# Designing an antibody Fv against bacterial arsenate reductase

Target, bacterial arsenate reductase: MTAEPVIIWHNPRCSKSRGALKILEERGVPHEVRLYLENPPSVAEIEDVMAKLGITDPRQMMRKKEPEYRELGLQDADRAQLIRAMAEHPRLIERPILIREDRAIIARPPELAEDFLAA

Starting Fv, numbered sequentially along each chain: VH: QVQLVQSGAEVKKPGASVKVSCKASGYTFTSHFINWVRQAPGQGLEWMGWIYPRSGITNYAQKVQGRVTMTADTSTSTAYMDLRSLRSDDTAVYYCARGYNDDGIYYYGFMDVWGQGTTVTVSS VL: DIVMTQTPLSLSVTPGQPASISCKSSQSLLDGDDPIELYWYLQKPGQPPQLLIYEVSNRFSGVPDRFSGSGSGTDFTLKISRVEAEDVGIYYCMQGLETPLTFGQGTKVEIK

The predicted pose of the binder on its target:
Amino acid sequence: MTAEPVIIWHNPRCSKSRGALKILEERGVPHEVRLYLENPPSVAEIEDVMAKLGITDPRQMMRKKEPEYRELGLQDADRAQLIRAMAEHPRLIERPILIREDRAIIARPPELAEDFLAA
Amino acid sequence: QVQLVQSGAEVKKPGASVKVSCKASGYTFTSHFINWVRQAPGQGLEWMGWIYPRSGITNYAQKVQGRVTMTADTSTSTAYMDLRSLRSDDTAVYYCARGYNDDGIYYYGFMDVWGQGTTVTVSS
Amino acid sequence: DIVMTQTPLSLSVTPGQPASISCKSSQSLLDGDDPIELYWYLQKPGQPPQLLIYEVSNRFSGVPDRFSGSGSGTDFTLKISRVEAEDVGIYYCMQGLETPLTFGQGTKVEIK
């Protein structure tokens, strides 16, 4: 493997996040774990990940059933407000996110990590 | 109108193979998983596996691992389930079912659209 | 593999009366703060299964409000407040937490 390490935005309490990490470990893929709930991404990092995911609507990477989503009125928020909300309230971010070079995916189900690694 | 239309009934002898087709319409075929579920006569539902048509990635139930191949032809929007080395206990109705997709997030068990079923009878 | 156990396996109900179906999983379906992947399907006579309830308690589109789901952990219940003739069929619970996806044995509901 001569590629950059895979960065995983990881929540250890989430089975999908653990499943994706297990795939990286079992495949021997160089990787770095980002505990994004403890070390939240910046607005700039979220915009970068959106580009790598190939999305323009921040809701496509958000946990819309999270109580904070409703409490902050995010169903009516604009793009900038949604991105800022994720940076300030990282529980709003869907996980896991696998990032390598210019690509990213949300690995739900975790087996999508296999697809990501094969590209 | 989202639809999954399956191929017709098959009668096979033990040791043969069967290939069931599942043609999708009314949605973007590559955007959703296709599950295969079977039901033996008078029995419950048994999940066999799924395929992600965009990439061809599959996950098979251990019970059928080694005998099943699931494929997808994106040019015809058709999924296939090929079951080899048939035994009498493979006699069942075989269903394809679409997995739900919420903006690129897939749910294993959220099967919102089902094919009509394909009866496969294995008898000597 | 997660084993899903339904009780009763058969239920005969007078029209307009309530019905209740229990589903127990061999291990907890809790998954941190993700929704619990517990589903209910109905298979009417001669038809493929159809989705009834997702994530324990959410009715799928077009499902009447006489159907309700509840539970957490290992114990789940489907209730029909007033059974109608069109509710006849076999009800299956199913877990989506991990592969293989597994169904309960089914509960056949009939009108007496």
């Amino acid at each position: 493997m001569t590629a950059e390490p895979v960065i995983i935005w990881h929540n250890p309490r989430c089975s999908k996040s653990r499943g994706a990490l297990k795939i990286l470990e079992e495949r021997g893929v160089p990787h770095e774990v980002r505990l994004y709930l403890e070390n939240p991404p910046s607005v700039a990092e979220i915009e970068d990940v959106m580009a790598k995911l190939g999305i323009t609507d921040p809701r496509q990477m958000m946990r819309k059933k999270e109580p904070e989503y409703r409490e902050l009125g995010l169903q009516d928020a604009d793009r900038a407000q949604l991105i800022r909300a994720m940076a300030e309230h990282p529980r709003l971010i869907e996980r896991p996110i696998l990032i390598r070079e210019d690509r990213a995916i949300i690995a739900r189900p975790p087996e999508l990590a296999e697809d990501f690694l094969a590209a | 109108q989202v639809q999954l239309v399956q191929s017709g009934a098959e009668v096979k002898k033990p040791g043969a193979s069967v290939k069931v087709s599942c043609k999708a319409s009314g949605y973007t075929f590559t955007s959703h998983f296709i599950n295969w579920v079977r039901q033996a006569p008078g029995q419950g539902l048994e999940w066999m596996g799924w395929i992600y048509p965009r990439s061809g990635i599959t996950n098979y139930a251990q019970k059928v691992q080694g005998r099943v191949t699931m494929t997808a032809d994106t040019s015809t929007s058709t999924a296939y389930m090929d079951l080899r080395s048939l035994r009498s206990d493979d006699t069942a109705v075989y269903y394809c079912a679409r997995g739900y997709n919420d903006d690129g997030i897939y749910y294993y068990g959220f099967m919102d659209v089902w094919g009509q079923g394909t009866t496969v009878t294995v008898s000597s | 593999d997660i084993v899903m156990t339904q009780t009763p396996l058969s239920l005969s109900v007078t029209p307009g009366q309530p019905a209740s179906i229990s589903c127990k999983s061999s291990q907890s379906l809790l998954d941190g703060d993700d929704p619990i992947e517990l589903y209910w399907y109905l298979q009417k006579p001669g038809q493929p299964p159809q989705l009834l309830i997702y994530e324990v308690s959410n009715r799928f589109s077009g499902v009447p409000d006489r159907f309700s789901g509840s539970g957490s952990g290992t114990d789940f219940t489907l209730k029909i407040s007033r059974v109608e003739a069109e509710d006849v069929g076999i009800y299956y619970c199913m877990q989506g937490l991990e592969t293989p996806l597994t169904f309960g044995q089914g509960t056949k509901v009939e009108i007496k």

Every structure and outcome here comes from computational prediction, with no assay behind it.

## CDR-L1 and the heavy-chain hydrophobic contacts

The light-chain mutation L:D31E is predicted to bind worse than the starting design, the first incumbent. L:Asp31 hydrogen-bonds to the backbone and side chain of target Ser15 and forms a salt bridge with Lys16 (target residues carry no prefix). The variant cannot be placed reliably, but since glutamate keeps the charge, its extra length is the likely problem.

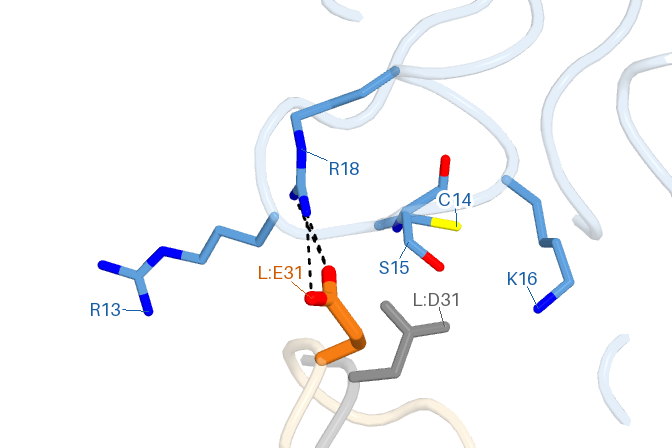
L:D31E beside target Ser15 and Lys16, with the old side chain gray, the new one orange and target residues blue. These views use one predicted model apiece and draw its polar contacts as dashes; the description keeps to bonds found in a majority of the models.

With the heavy-chain mutation H:Y52D, predicted affinity decreases sharply. H:Tyr52 rests against target Leu112, and the variant yields no trustworthy structure to compare. Aspartate presumably gives up hydrophobic contact while bringing a negative charge close to Asp115.

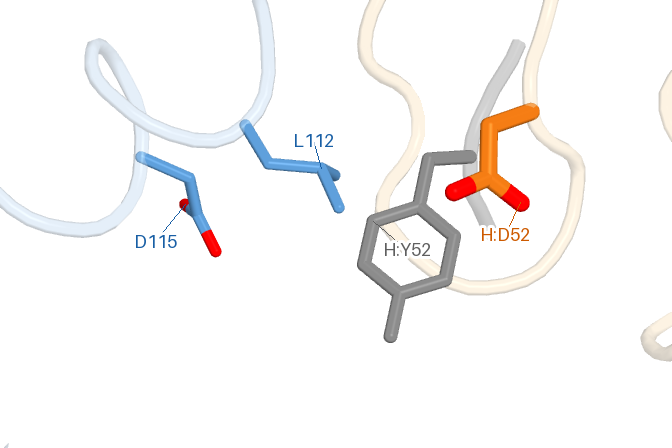
H:Y52D with target Leu112 and Asp115.

H:Y108R is a poorer predicted binder. The tyrosine lies against target Pro109 and hydrogen-bonds to Glu111. Arginine could in principle pair with that glutamate, but its position is uncertain. A charged side chain may suit the proline surface badly, especially with Lys16 nearby.

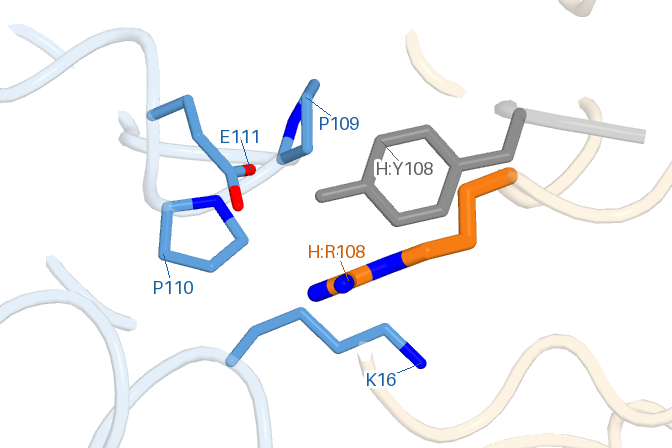
H:Y108R with target Lys16, Pro109 and Glu111.

H:W50F leaves predicted affinity about the same, and the incumbent stays. Either ring leans on target Glu111, although H:Phe33 loses its contact with Leu112 in the variant. The smaller aromatic seems sufficient here.

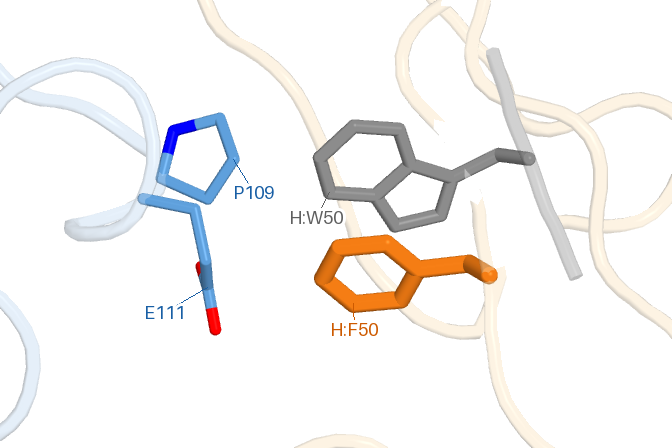
H:W50F with target Pro109 and Glu111.

Predicted affinity decreases with H:I105E. The isoleucine sits against target Glu94 and Arg108, and no dependable binding arrangement emerges for its replacement. Any attraction to Arg108 may be outweighed by repulsion from Glu94 and the loss of nonpolar contact.

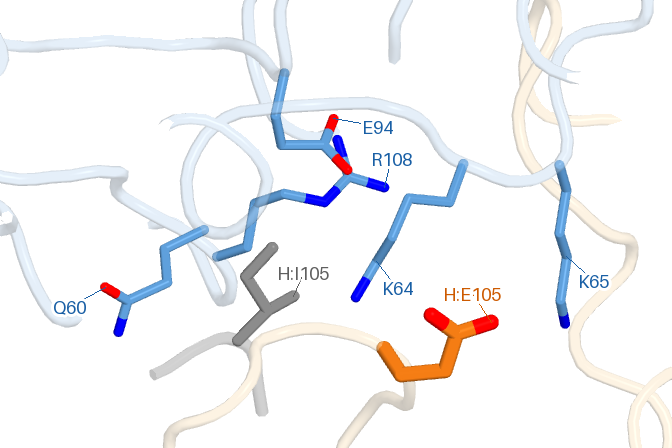
H:I105E, laid onto the incumbent's pose, with target Gln60, Glu94 and Arg108.

H:Y52L is predicted to bind far better and becomes the incumbent. Where tyrosine touches target Leu112, leucine lies against Asp115, and H:Arg54 gains a salt bridge to that aspartate. Meanwhile H:Asn59 and H:Tyr108 lose their hydrogen bonds to Glu111, and H:Tyr106 leaves Pro109. A smaller hydrophobic residue may let CDR-H2 settle differently on this helix, though such mixed changes do not fully explain so large a gain.

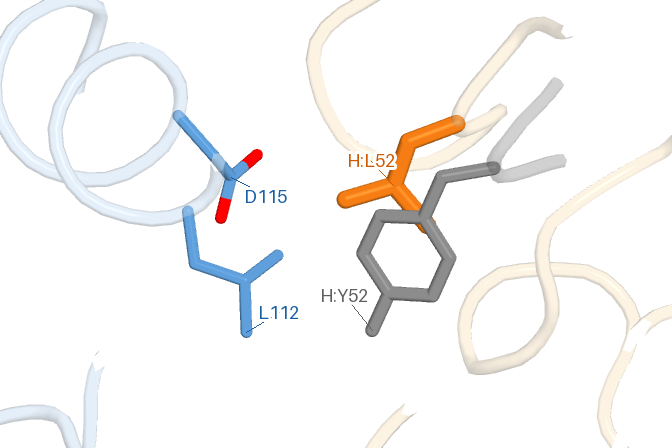
H:Y52L with target Leu112 and Asp115.

## CDR-H3 and the loops around it

Against the incumbent carrying H:Leu52, H:I105W is a much poorer predicted binder. Isoleucine only grazes target Ile106 and Arg108, whereas tryptophan presses on Ile106. H:Asn59 and L:Asp31 regain contacts with Glu111 and Ser15, respectively, but H:Arg54 and H:Ser55 let go of Asp115, and H:Tyr106 loses its backbone hydrogen bond to Arg108. The bulky ring appears to shift the wider interface.

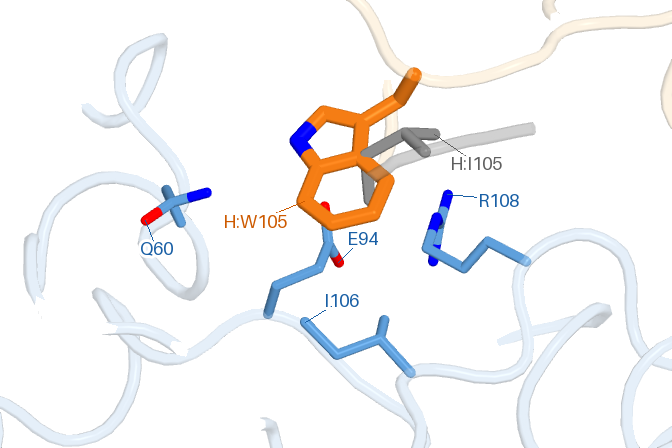
H:I105W with target Gln60, Glu94, Ile106 and Arg108.

H:I57T is predicted to bind worse. Isoleucine spans target Glu111, Glu114 and Asp115. Threonine replaces that packing with a hydrogen bond to Asp115, and the H:Arg54 salt bridge to the same residue disappears. The new bond probably does not repay those losses.

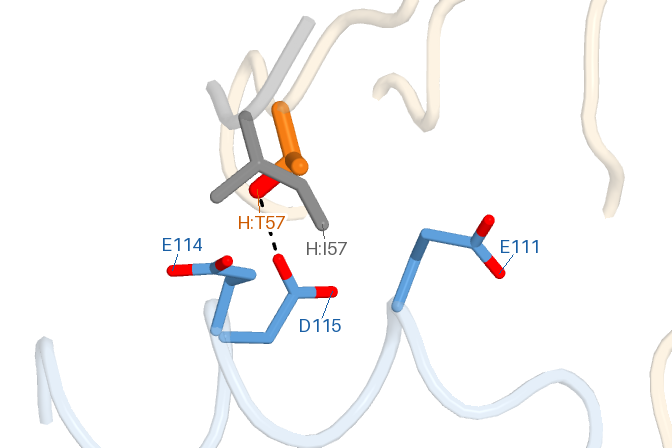
H:I57T with target Glu111, Glu114 and Asp115.

For L:D31Q, predicted affinity decreases steeply. In the incumbent, the aspartate hydrogen-bonds to target Ser15 and pairs with Lys16; the variant's placement is too uncertain to read. Glutamine is both longer and neutral, so the result suggests that charge matters here as well as reach.

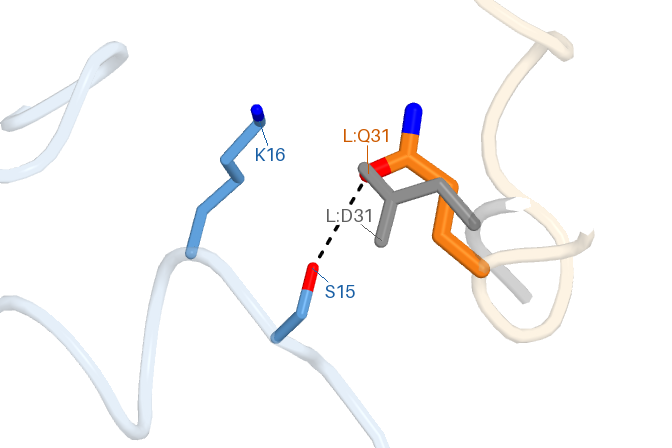
L:D31Q with target Ser15 and Lys16.

Predicted affinity increases with H:Y108V, which joins H:Leu52 in the incumbent. Valine keeps the contact with target Pro109, the only one the tyrosine still makes. H:Asn59 recovers its hydrogen bond to Glu111, H:Ile105 settles against Ile106, and L:Asp31 again bonds to the Ser15 backbone. Lost are the backbone bond from H:Tyr106 to Arg108 and the salt bridge from L:Asp33 to Arg63. A compact nonpolar residue may cover the proline while leaving the other loops room to adjust.

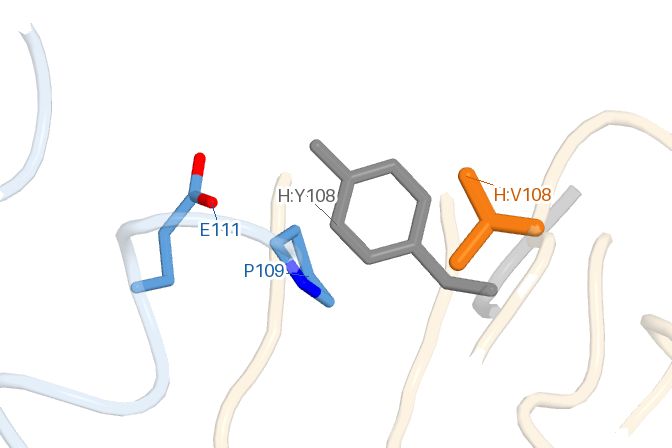
H:Y108V with target Pro109 and Glu111.

On the incumbent that now includes H:Val108, H:I105W is predicted to bind worse. Isoleucine contacts only target Ile106, while tryptophan also reaches Gln60, Glu94 and Arg108. L:Asp34 gains a salt bridge to Arg63, but H:Asp103 no longer rests on Gln60. Touching more residues need not mean a better fit, and the ring may crowd this site.

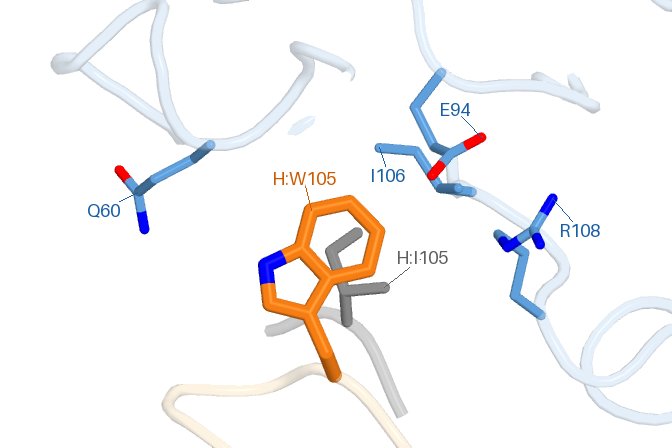
H:I105W in the H:Val108 background, with target Gln60, Glu94, Ile106 and Arg108.

In the same background, H:I57T makes little difference to predicted binding and is not kept. Isoleucine now lies against target Glu111 and Leu112, while threonine merely brushes Glu111 and Asp115. This time no salt bridge is lost, and H:Asp103 gains one to Lys64, which may offset the reduced packing. The cost of a mutation can depend on the rest of the design.

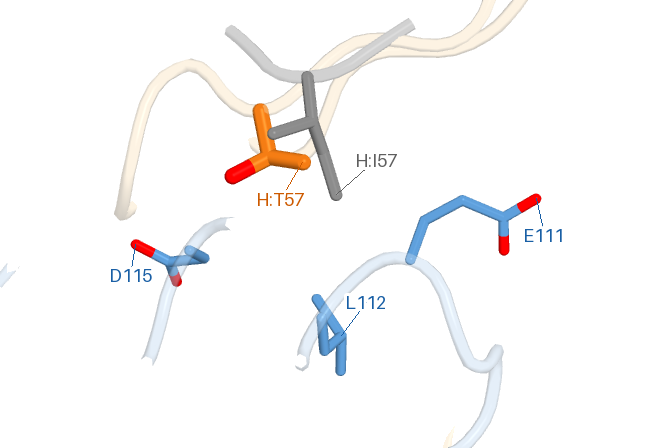
H:I57T with target Glu111, Leu112 and Asp115.

## The acidic loop residues and CDR-H2

L:D33Y is predicted to bind about as well as the incumbent, which stays. Both residues hydrogen-bond through their backbone to target Arg63, and tyrosine trades a salt bridge with Arg91 for packing against it. Nearby, L:Asp31 gains contact with Cys14, L:Gly32 a backbone hydrogen bond to Arg13, and L:Asp34 a salt bridge to Arg63. These additions may compensate for the missing charge.

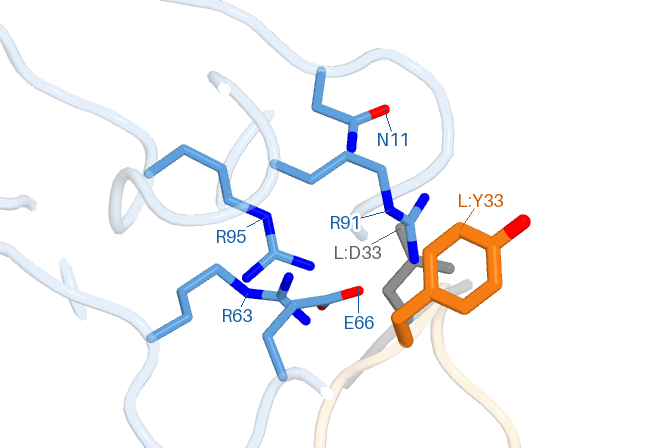
L:D33Y with target Arg63, Glu66, Arg91 and Arg95.

Predicted affinity holds steady with H:D103E, so aspartate remains. It touches and hydrogen-bonds to target Gln60, but also sits near the like charge of Asp57. Glutamate makes only glancing contact with Gln60 and Lys64. Losing a favorable contact and an unfavorable one together may leave the balance unchanged.

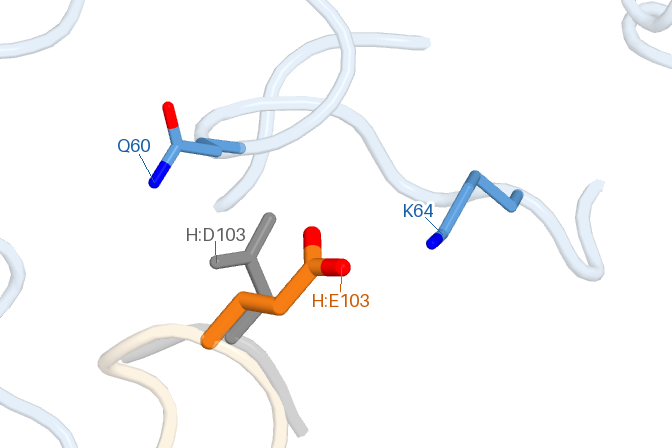
H:D103E with target Gln60 and Lys64.

H:S55N is a comparable predicted binder and is not carried forward. Serine scarcely reaches target Asp115, whereas asparagine lies against it and forms a hydrogen bond. H:Asp103 also gains a salt bridge to Lys64, but H:Val108 comes away from Pro109. The polar gains seem only to balance the lost nonpolar contact.

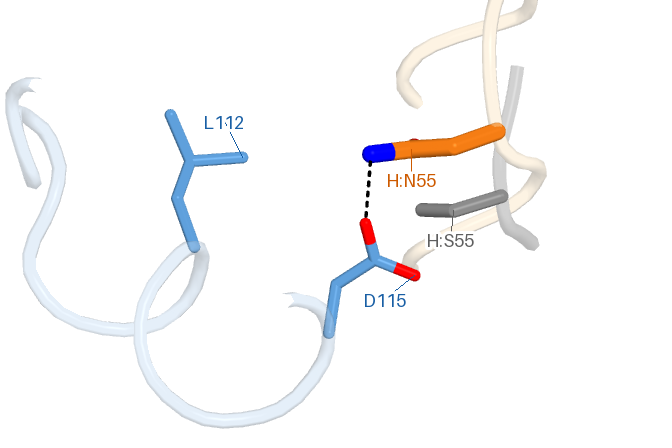
H:S55N with target Leu112 and Asp115.

Applied to the present incumbent, L:D31E decreases predicted affinity. Glutamate preserves the hydrogen bonds and packing with target Ser15 and adds contact with Cys14, while L:Asp34 gains a salt bridge to Arg63. The salt bridge to Lys16, however, is gone. Together with the earlier variants here, this suggests that aspartate has the length and charge to engage Ser15 and Lys16 at once.

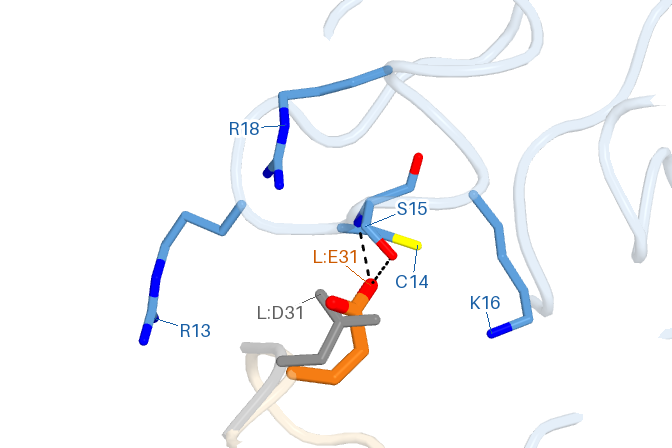
L:D31E with target Cys14, Ser15 and Lys16.

H:L52W is a better predicted binder and becomes the incumbent. Leucine by now only skims target Leu112. Tryptophan packs against it, and H:Phe33 also comes back into contact with it. The larger hydrophobic surface probably fills a gap over Leu112, although size alone cannot be the rule, since leucine earlier outperforms tyrosine.

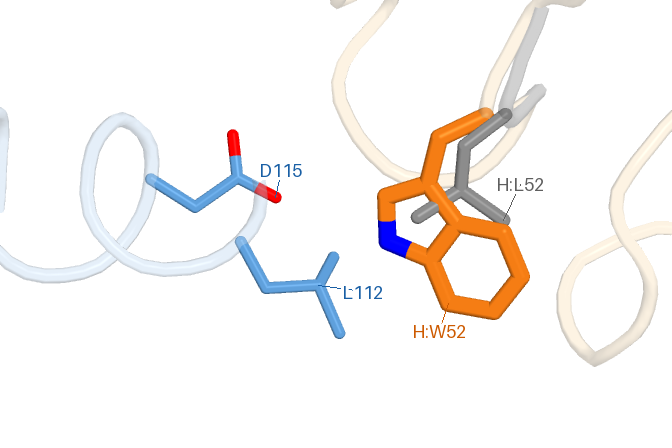
H:L52W with target Leu112 and Asp115.

## The whole interface

The best design overall carries H:Y52W/H:Y108V. It is predicted to bind far better than the start, and its interface is modelled with confidence.

Final Fv: VH: QVQLVQSGAEVKKPGASVKVSCKASGYTFTSHFINWVRQAPGQGLEWMGWIWPRSGITNYAQKVQGRVTMTADTSTSTAYMDLRSLRSDDTAVYYCARGYNDDGIYYVGFMDVWGQGTTVTVSS VL: DIVMTQTPLSLSVTPGQPASISCKSSQSLLDGDDPIELYWYLQKPGQPPQLLIYEVSNRFSGVPDRFSGSGSGTDFTLKISRVEAEDVGIYYCMQGLETPLTFGQGTKVEIK

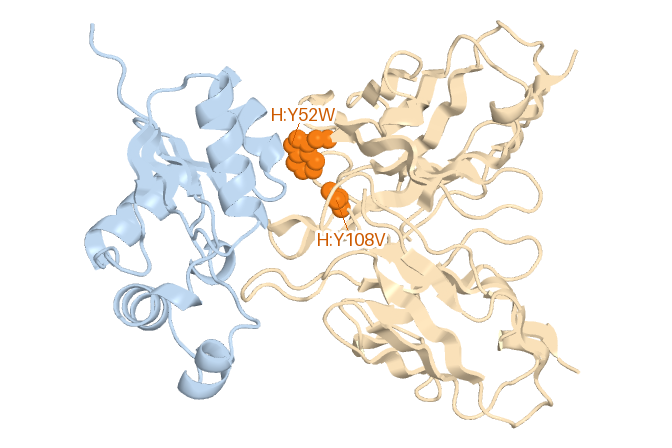
The final complex, with the target pale blue, the binder pale orange and the side chains of H:Y52W/H:Y108V as orange spheres.

The predictions favor hydrophobic cover over target Pro109 and Leu112, with H:Phe33, H:Trp52, H:Ile57 and H:Tyr106 gathered around the leucine. Position H:52 does best with tryptophan or leucine, and H:108 with compact valine, even though the valine is not among the final design's main contacts. Target Glu111 takes a hydrogen bond from H:Asn59 and an aromatic ring at H:50, either tryptophan or phenylalanine. Beside target Ile106, H:105 favors isoleucine over the bulkier and charged alternatives tried.

On the light-chain side, the predictions favor acidic residues facing the target's basic surface. L:31 needs the short aspartate for Ser15 and Lys16. L:Asp34, L:Glu37 and L:Glu55 supply further salt bridges, though no variant tests them. Positions L:33, H:55 and H:103 tolerate the mutations tried, without benefit.

The changes to avoid, by these predictions, are aspartate at H:52, arginine at H:108, glutamate or tryptophan at H:105, and glutamate or glutamine at L:31. Threonine at H:57 is neutral at best.